Engineer: An isoleucine on one strand of our target, a SLAP domain-containing protein from Bacillaceae, sits beneath both CDR1 and CDR2 of the starting nanobody.

The target is: MQNLTFESAWSKTISNKDRKQIERAFSDAVFDTVNSIYLSPLWQAINHKNHLLITVLIHNTTQQDLSFHNTKMRYIEGNQIVAEHSFTIPSLVIEPQTSMPWTFIFPVDSMRIRAALKNGKLEIVDSE

The nanobody is: EVQLVESGGGLVQPGGSLRLSCTASGMTSSLFFIGWYRQAPGNQRELAATITNNGVTEYADSVKGRFTISRDKNTVYLQMNSLKPEDTAVYYCHLELYLNVFTSTDYWGQGTQVTVSS

Predicted starting complex, target first:
Amino acid sequence: MQNLTFESAWSKTISNKDRKQIERAFSDAVFDTVNSIYLSPLWQAINHKNHLLITVLIHNTTQQDLSFHNTKMRYIEGNQIVAEHSFTIPSLVIEPQTSMPWTFIFPVDSMRIRAALKNGKLEIVDSE
Amino acid sequence: EVQLVESGGGLVQPGGSLRLSCTASGMTSSLFFIGWYRQAPGNQRELAATITNNGVTEYADSVKGRFTISRDKNTVYLQMNSLKPEDTAVYYCHLELYLNVFTSTDYWGQGTQVTVSS
């Protein structure tokens, strides 16, 4: 029922190790209520320019396309908001009943505190 | 092979405008920063503006409100308005292409001269 899909560039360059990790995250995902959006954490890093890069597996369990237009997202560690930014990504559309990995790049000025990169999660604020 | 092709530099009077472009080809990933760095004689290369595949932009403080970066697929544009003599530099297209969140490669254009002089 739910399908795992990769953006075309991802499908050409992803290592076998990373593909296995994504496939495991997909098979392990549990949805309490269908017809919602879920984000499974995969990877996080801070690059040499101090941008926060957060990779998640986006699960669209709804019957409608998921798109990102002024979509507020938060990266949270414990009970602290580390970063918050509203994304507009016209090229990112996730079909119904489809899971897709994606990396979100948070601008430096969206950081509220220093990231520990431990036990973090990414949330969509408007559709939580 | 990644290639960056730049255009749009030149000589302009203070207060004038220029538009730079850079087209990236041969990219093997869709996770990237692309934009412009500049280097005036005797100075270190410094960021002017970047944009990501997520549409996130970043500008140096010295150019905010005057420069606008935009992207159409693999072509990036830098619209430079209200140019000042201090903007005189070689402008280099820069691509930071990520294989994953831990690993990236930098690519540089050959540079284009921008001269702001009366």

Analyst: That is target Ile105, numbering each chain sequentially rather than by an antibody scheme. All structures and binding changes here are computed, not measured. Each variant is compared with the baseline, the best design so far.

Engineer: How does the nanobody bind with p.Phe32Tyr and p.Tyr98Arg?

Analyst: Far more weakly than the baseline, by prediction. Binder Tyr98 in CDR3 hydrogen-bonds to target Asn47 and rests against Leu53, while binder Phe32 only grazes the target. The variant cannot be placed reliably. Losing the tyrosine ring is a plausible cause, but neither edit is isolated.

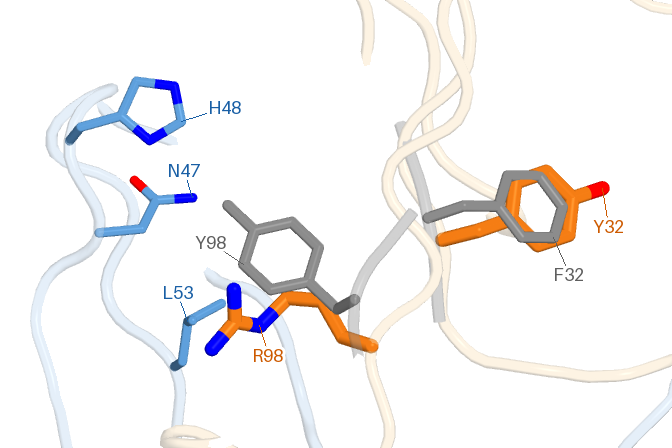
Edits p.Tyr98Arg and p.Phe32Tyr, with old side chains gray, new ones orange, and target Asn47, His48 and Leu53 blue. Only one of the repeated predictions is pictured each time, with dashes for its possible hydrogen bonds; the text follows the consensus of the predictions, so the two can differ.

Engineer: Does p.Glu58Asp improve binding, or is it a liability?

Analyst: Neither; it's predicted to be about neutral, so Glu58 stays. The shorter CDR2 side chain loses a hydrogen bond to target His51, suggesting that bond contributes little.

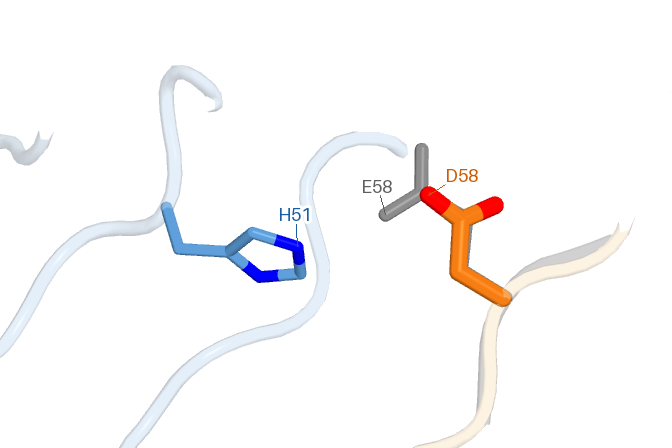
Edit p.Glu58Asp beside target His51.

Engineer: True or false: p.Ser29Thr, p.Leu31Tyr and p.Asn53Gln together would favor binding.

Analyst: False; they are expected to disfavor it strongly. Binder Leu31 in CDR1 lies against target Thr103 and Ile105, whereas the other two hardly reach the target. No dependable pose emerges. Tyrosine may be too bulky for the leucine's place.

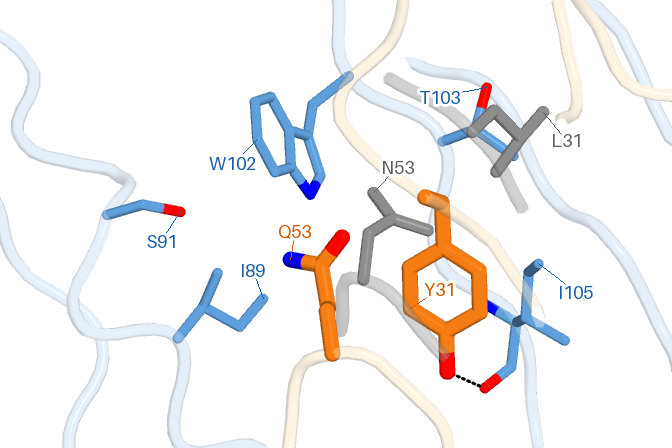
Edits p.Leu31Tyr and p.Asn53Gln with target Ile89, Trp102, Thr103 and Ile105.

Engineer: How do p.Thr28Ser and p.Ser30Asn change affinity?

Analyst: They leave predicted affinity about unchanged, and neither is kept. In CDR1, residue 28 still only brushes target Ala9 and Thr13. Binder Asn30 retains the hydrogen bond to target Glu7 and adds packing there, without evident benefit.

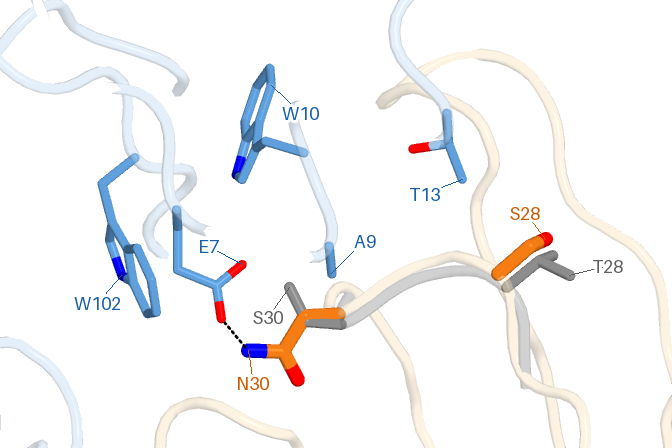
Edits p.Ser30Asn and p.Thr28Ser with target Glu7, Ala9 and Thr13.

Engineer: Is the effect of p.Phe33Glu positive, negative or null?

Analyst: Strongly negative, as modelled. Binder Phe33 in CDR1 covers target His51 and Ile105. Glutamate gains hydrogen bonds to target Asn47 and His51 and a salt bridge to Lys49, but gives up the ring's packing. Binder Asn54 also loses its hold on target Ile105 and the Thr103 backbone. Polar bonds apparently cannot replace that nonpolar cover.

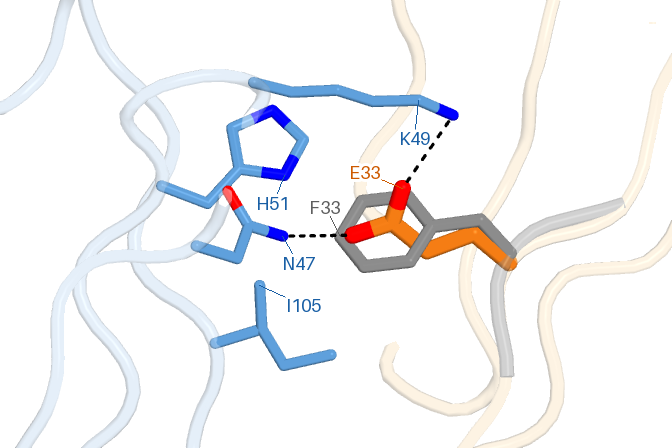
Edit p.Phe33Glu among target Asn47, Lys49, His51 and Ile105.

Engineer: How does the variant with p.Ser29Tyr and p.Asn54Leu bind?

Analyst: It is predicted to bind much more weakly. Binder Asn54 in CDR2 nestles against target Phe87, Ile89 and Ile105 and hydrogen-bonds to the backbone of Thr103 and Ile105. Leucine's side chain cannot make those bonds, though the pose is uncertain and the new tyrosine may share the blame.

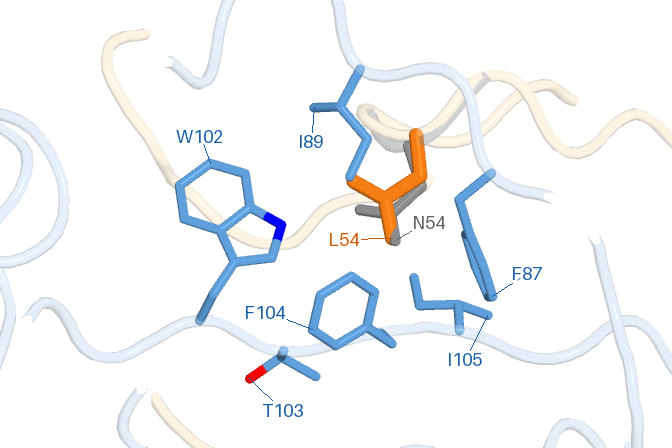
Edit p.Asn54Leu with target Phe87, Ile89, Thr103 and Ile105.

Engineer: Are p.Phe32Tyr, p.Asn54Tyr and p.Phe102Leu an improvement or a liability?

Analyst: A severe predicted liability. They remove binder Asn54's bonding amide and binder Phe102's ring, which sits on target Ala45. With no trustworthy placement and several edits, the cause stays open.

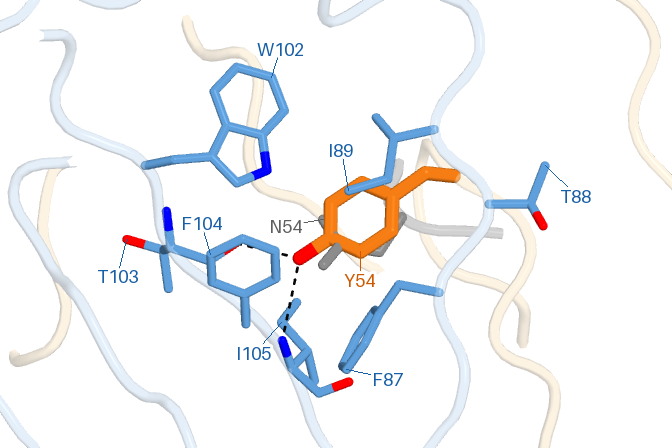
Edit p.Asn54Tyr with target Phe87, Ile89, Trp102 and Ile105.

Engineer: True or false: p.Thr52Ile would favor binding.

Analyst: False; computed binding falls sharply. Binder Thr52 in CDR2 leans on target Ile105, and the variant finds no convincing pose. A hydrophobic neighbor might seem to invite isoleucine, but there may be too little room, or a need for polarity.

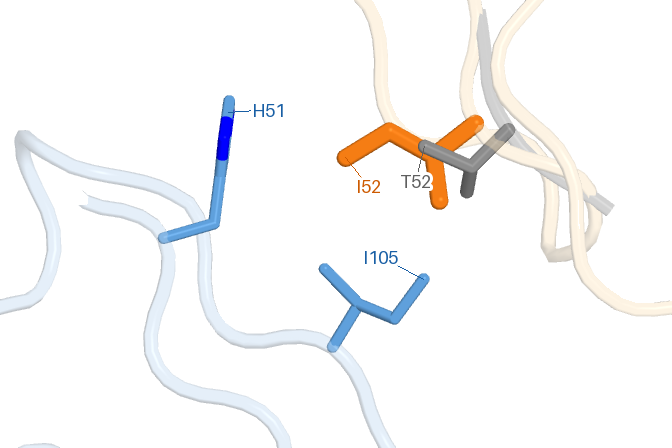
Edit p.Thr52Ile near target His51 and Ile105.

Engineer: What do p.Asn53Lys and p.Asn54Arg do to affinity?

Analyst: They are expected to lower it greatly. Binder Asn53 only skims the target, while Asn54 fits closely against a largely nonpolar patch. Long, charged side chains probably suit it poorly, although the new contacts cannot be established.

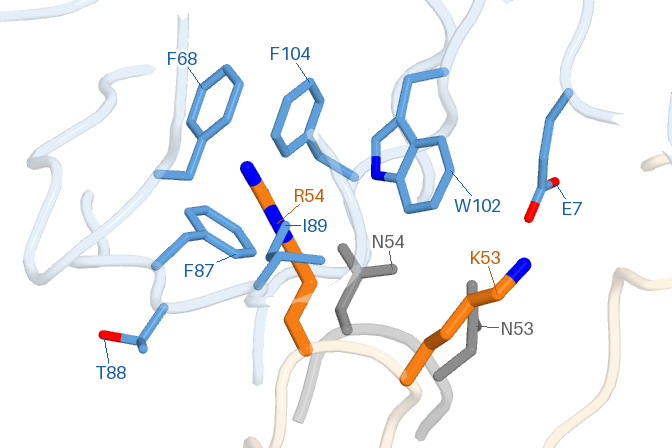
Edits p.Asn54Arg and p.Asn53Lys, laid onto the earlier design's pose, with target Phe87, Ile89 and Trp102.

Engineer: Is p.Phe33Tyr positive, negative or null for affinity?

Analyst: Positive in the prediction, and it becomes the baseline. The ring stays on target His51 and Ile105, now also meets Lys49, and gains hydrogen bonds to Asn47 and His51. Unlike glutamate, tyrosine adds polar bonds while preserving packing, which likely explains the gain. Elsewhere, binder Thr28 engages target Thr13, while binder Glu96 loses its salt bridge to target Lys49.

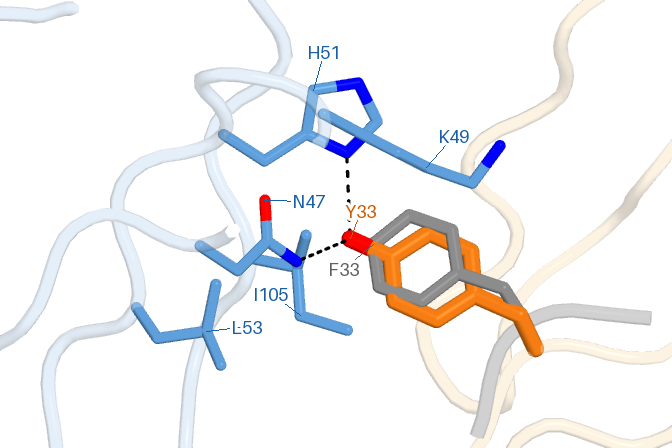
Edit p.Phe33Tyr among target Asn47, Lys49, His51 and Ile105.

Engineer: Describe binding with p.Ser29Tyr, p.Thr52Ile and p.Val101Trp.

Analyst: Modelled binding is far weaker than the baseline's. In CDR3, residue 101 leaves target Ala45 and Leu53 for Trp10, Trp43, Thr55 and a hydrogen bond to Asp18. Binder Tyr29 reaches target Ala9 and binder Ile52 still meets target Ile105, but binder Thr28 releases target Thr13. Since p.Thr52Ile fares badly alone, tryptophan need not be the culprit.

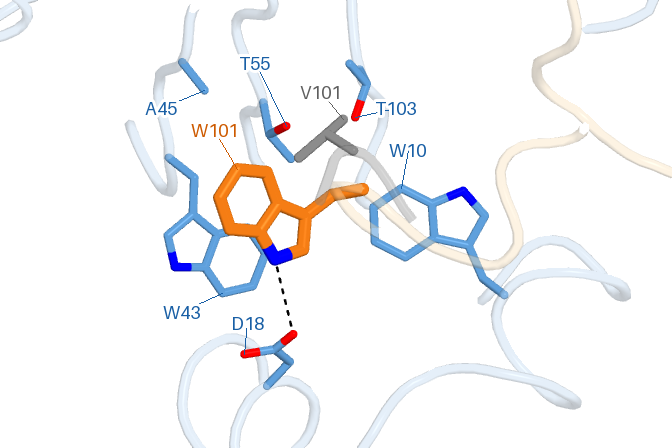
Edit p.Val101Trp, with the old binder laid onto the new pose, near target Trp10, Asp18, Trp43 and Thr55.

Engineer: Do p.Ser30Lys and p.Val101Tyr help, or are they a liability?

Analyst: They're a large liability, by prediction. Binder residue 30 trades its hydrogen bond with target Glu7 for contact with Trp102. Binder residue 101 abandons target Ala45 and Leu53 for Asp18 and Trp43, and binder Thr28 again lets go. A large ring at 101 may shift the nanobody.

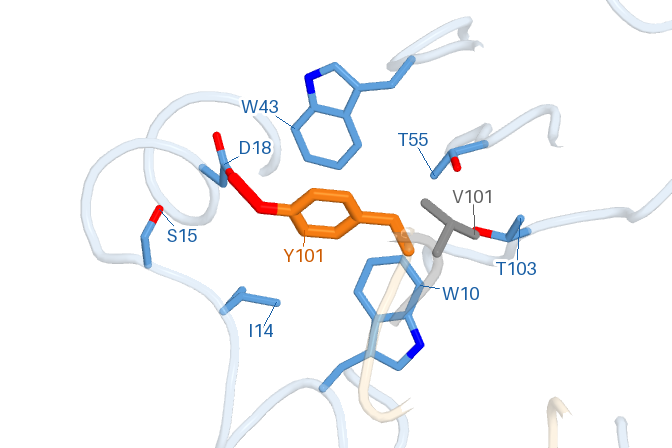
Edit p.Val101Tyr, with the old binder laid onto the new pose, near target Asp18 and Trp43.

Engineer: True or false: p.Leu31Asp with p.Glu58Lys would favor binding.

Analyst: False; predicted binding is much worse, with no reliable pose. One edit puts charge where binder Leu31 meets target Thr103 and Ile105. The other reverses the charge of binder Glu58, which in this baseline pairs with target Lys49. Either could hurt.

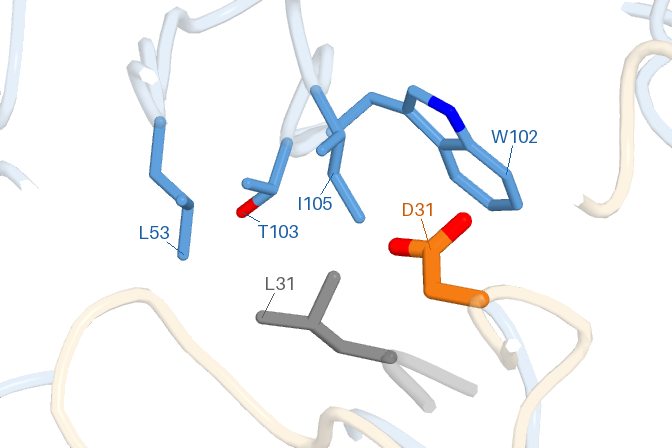
Edit p.Leu31Asp with target Leu53, Trp102, Thr103 and Ile105.

Engineer: How do p.Ser30Asn and p.Val101Ile change affinity?

Analyst: They raise computed affinity, and both are carried forward. Binder Ile101 keeps target Ala45 and Leu53 while reaching Trp43, Gln44 and Thr103. Binder Asn30 lies against target Glu7 and Trp102, without serine's hydrogen bond. Isoleucine's modest extra bulk seems the likelier contributor, since p.Ser30Asn also appears in a neutral pair, but neither is tested alone.

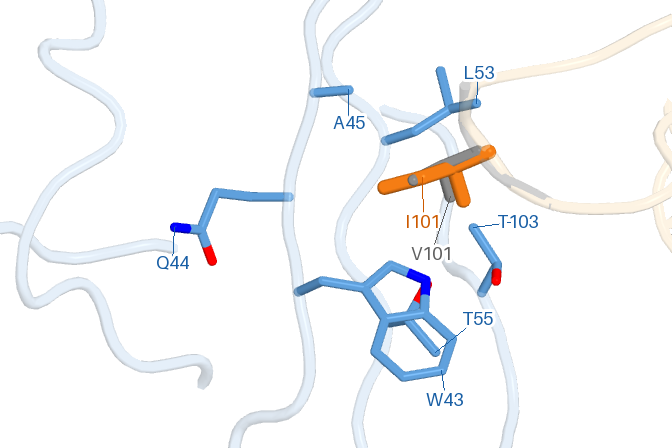
Edit p.Val101Ile with target Trp43, Gln44, Ala45, Leu53 and Thr103.

Engineer: Is the effect of p.Thr28Ile, p.Asn30Ser and p.Tyr33Phe positive, negative or null?

Analyst: Negative, as predicted. Binder residue 33 loses its hydrogen bonds to target Asn47 and His51, and residue 28 its backbone bond to target Thr13. Binder residue 30 moves to target Trp10. Binder Glu96 regains its salt bridge, apparently without compensating. This fits the earlier preference for tyrosine.

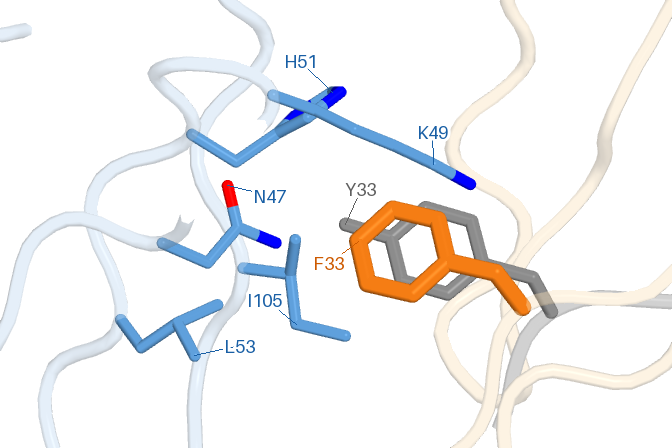
Edit p.Tyr33Phe among target Asn47, Lys49, His51 and Ile105.

Engineer: How does the variant with p.Asn30Ala, p.Thr52Asp and p.Asn53Ser bind?

Analyst: More tightly in the prediction, so it becomes the baseline. Binder Ala30 still meets target Glu7 and Trp102, binder Asp52 still meets target Ile105, and binder Ser53 remains peripheral. Binder Val56 gains contact with target His85, but these small changes don't clearly explain the improvement.

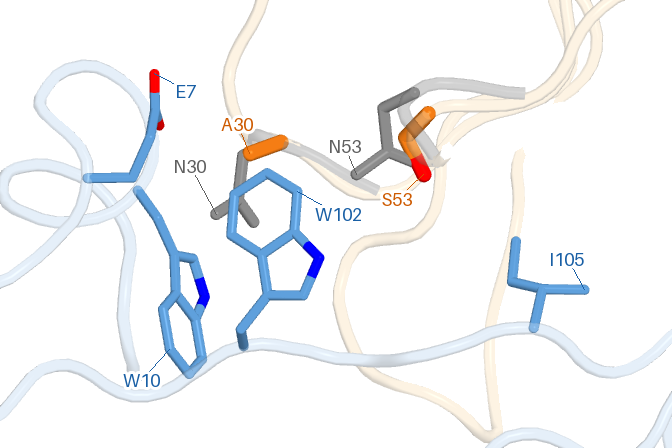
Edits p.Asn30Ala and p.Asn53Ser with target Glu7, Trp10, Trp102 and Ile105.

Engineer: Which design is best overall?

Analyst: That one, carrying p.Ser30Ala, p.Phe33Tyr, p.Thr52Asp, p.Asn53Ser and p.Val101Ile relative to the start. Its interface is confidently modelled, and its predicted binding is far better than the starting nanobody's.

Its sequence is: EVQLVESGGGLVQPGGSLRLSCTASGMTSALFYIGWYRQAPGNQRELAATIDSNGVTEYADSVKGRFTISRDKNTVYLQMNSLKPEDTAVYYCHLELYLNIFTSTDYWGQGTQVTVSS

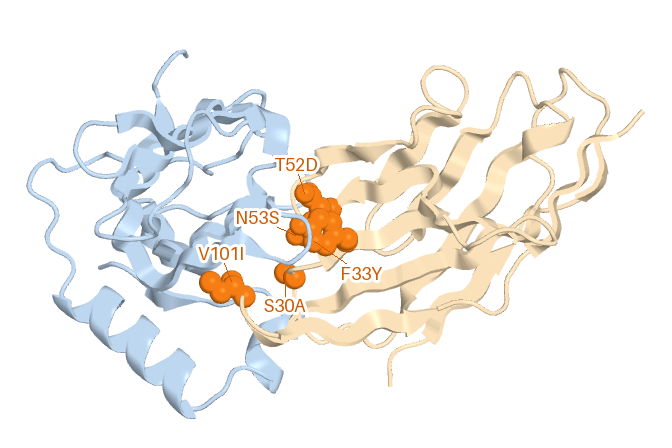
The final complex, with the target pale blue, the binder pale orange, and side chains that differ from the start as orange spheres.

Engineer: What does this target want from a binder?

Analyst: The predictions favor close packing around target Ile105, edged with hydrogen bonds. On the binder, the clearest case is Tyr33, whose ring packs while its hydroxyl bonds. They also favor keeping nonpolar Leu31, Asn54 for bonding to the target backbone, Tyr98 against target Asn47 and Leu53, and a branched aliphatic residue at 101, preferably isoleucine. Those preferences rest on combined edits.

Binder position 30 accepts serine, asparagine or alanine, and 52 accepts small polar threonine or aspartate. The predictions argue directly against glutamate at 33 and isoleucine at 52, and more tentatively against large aromatics at 101, tyrosine or aspartate at 31, and replacing Asn54.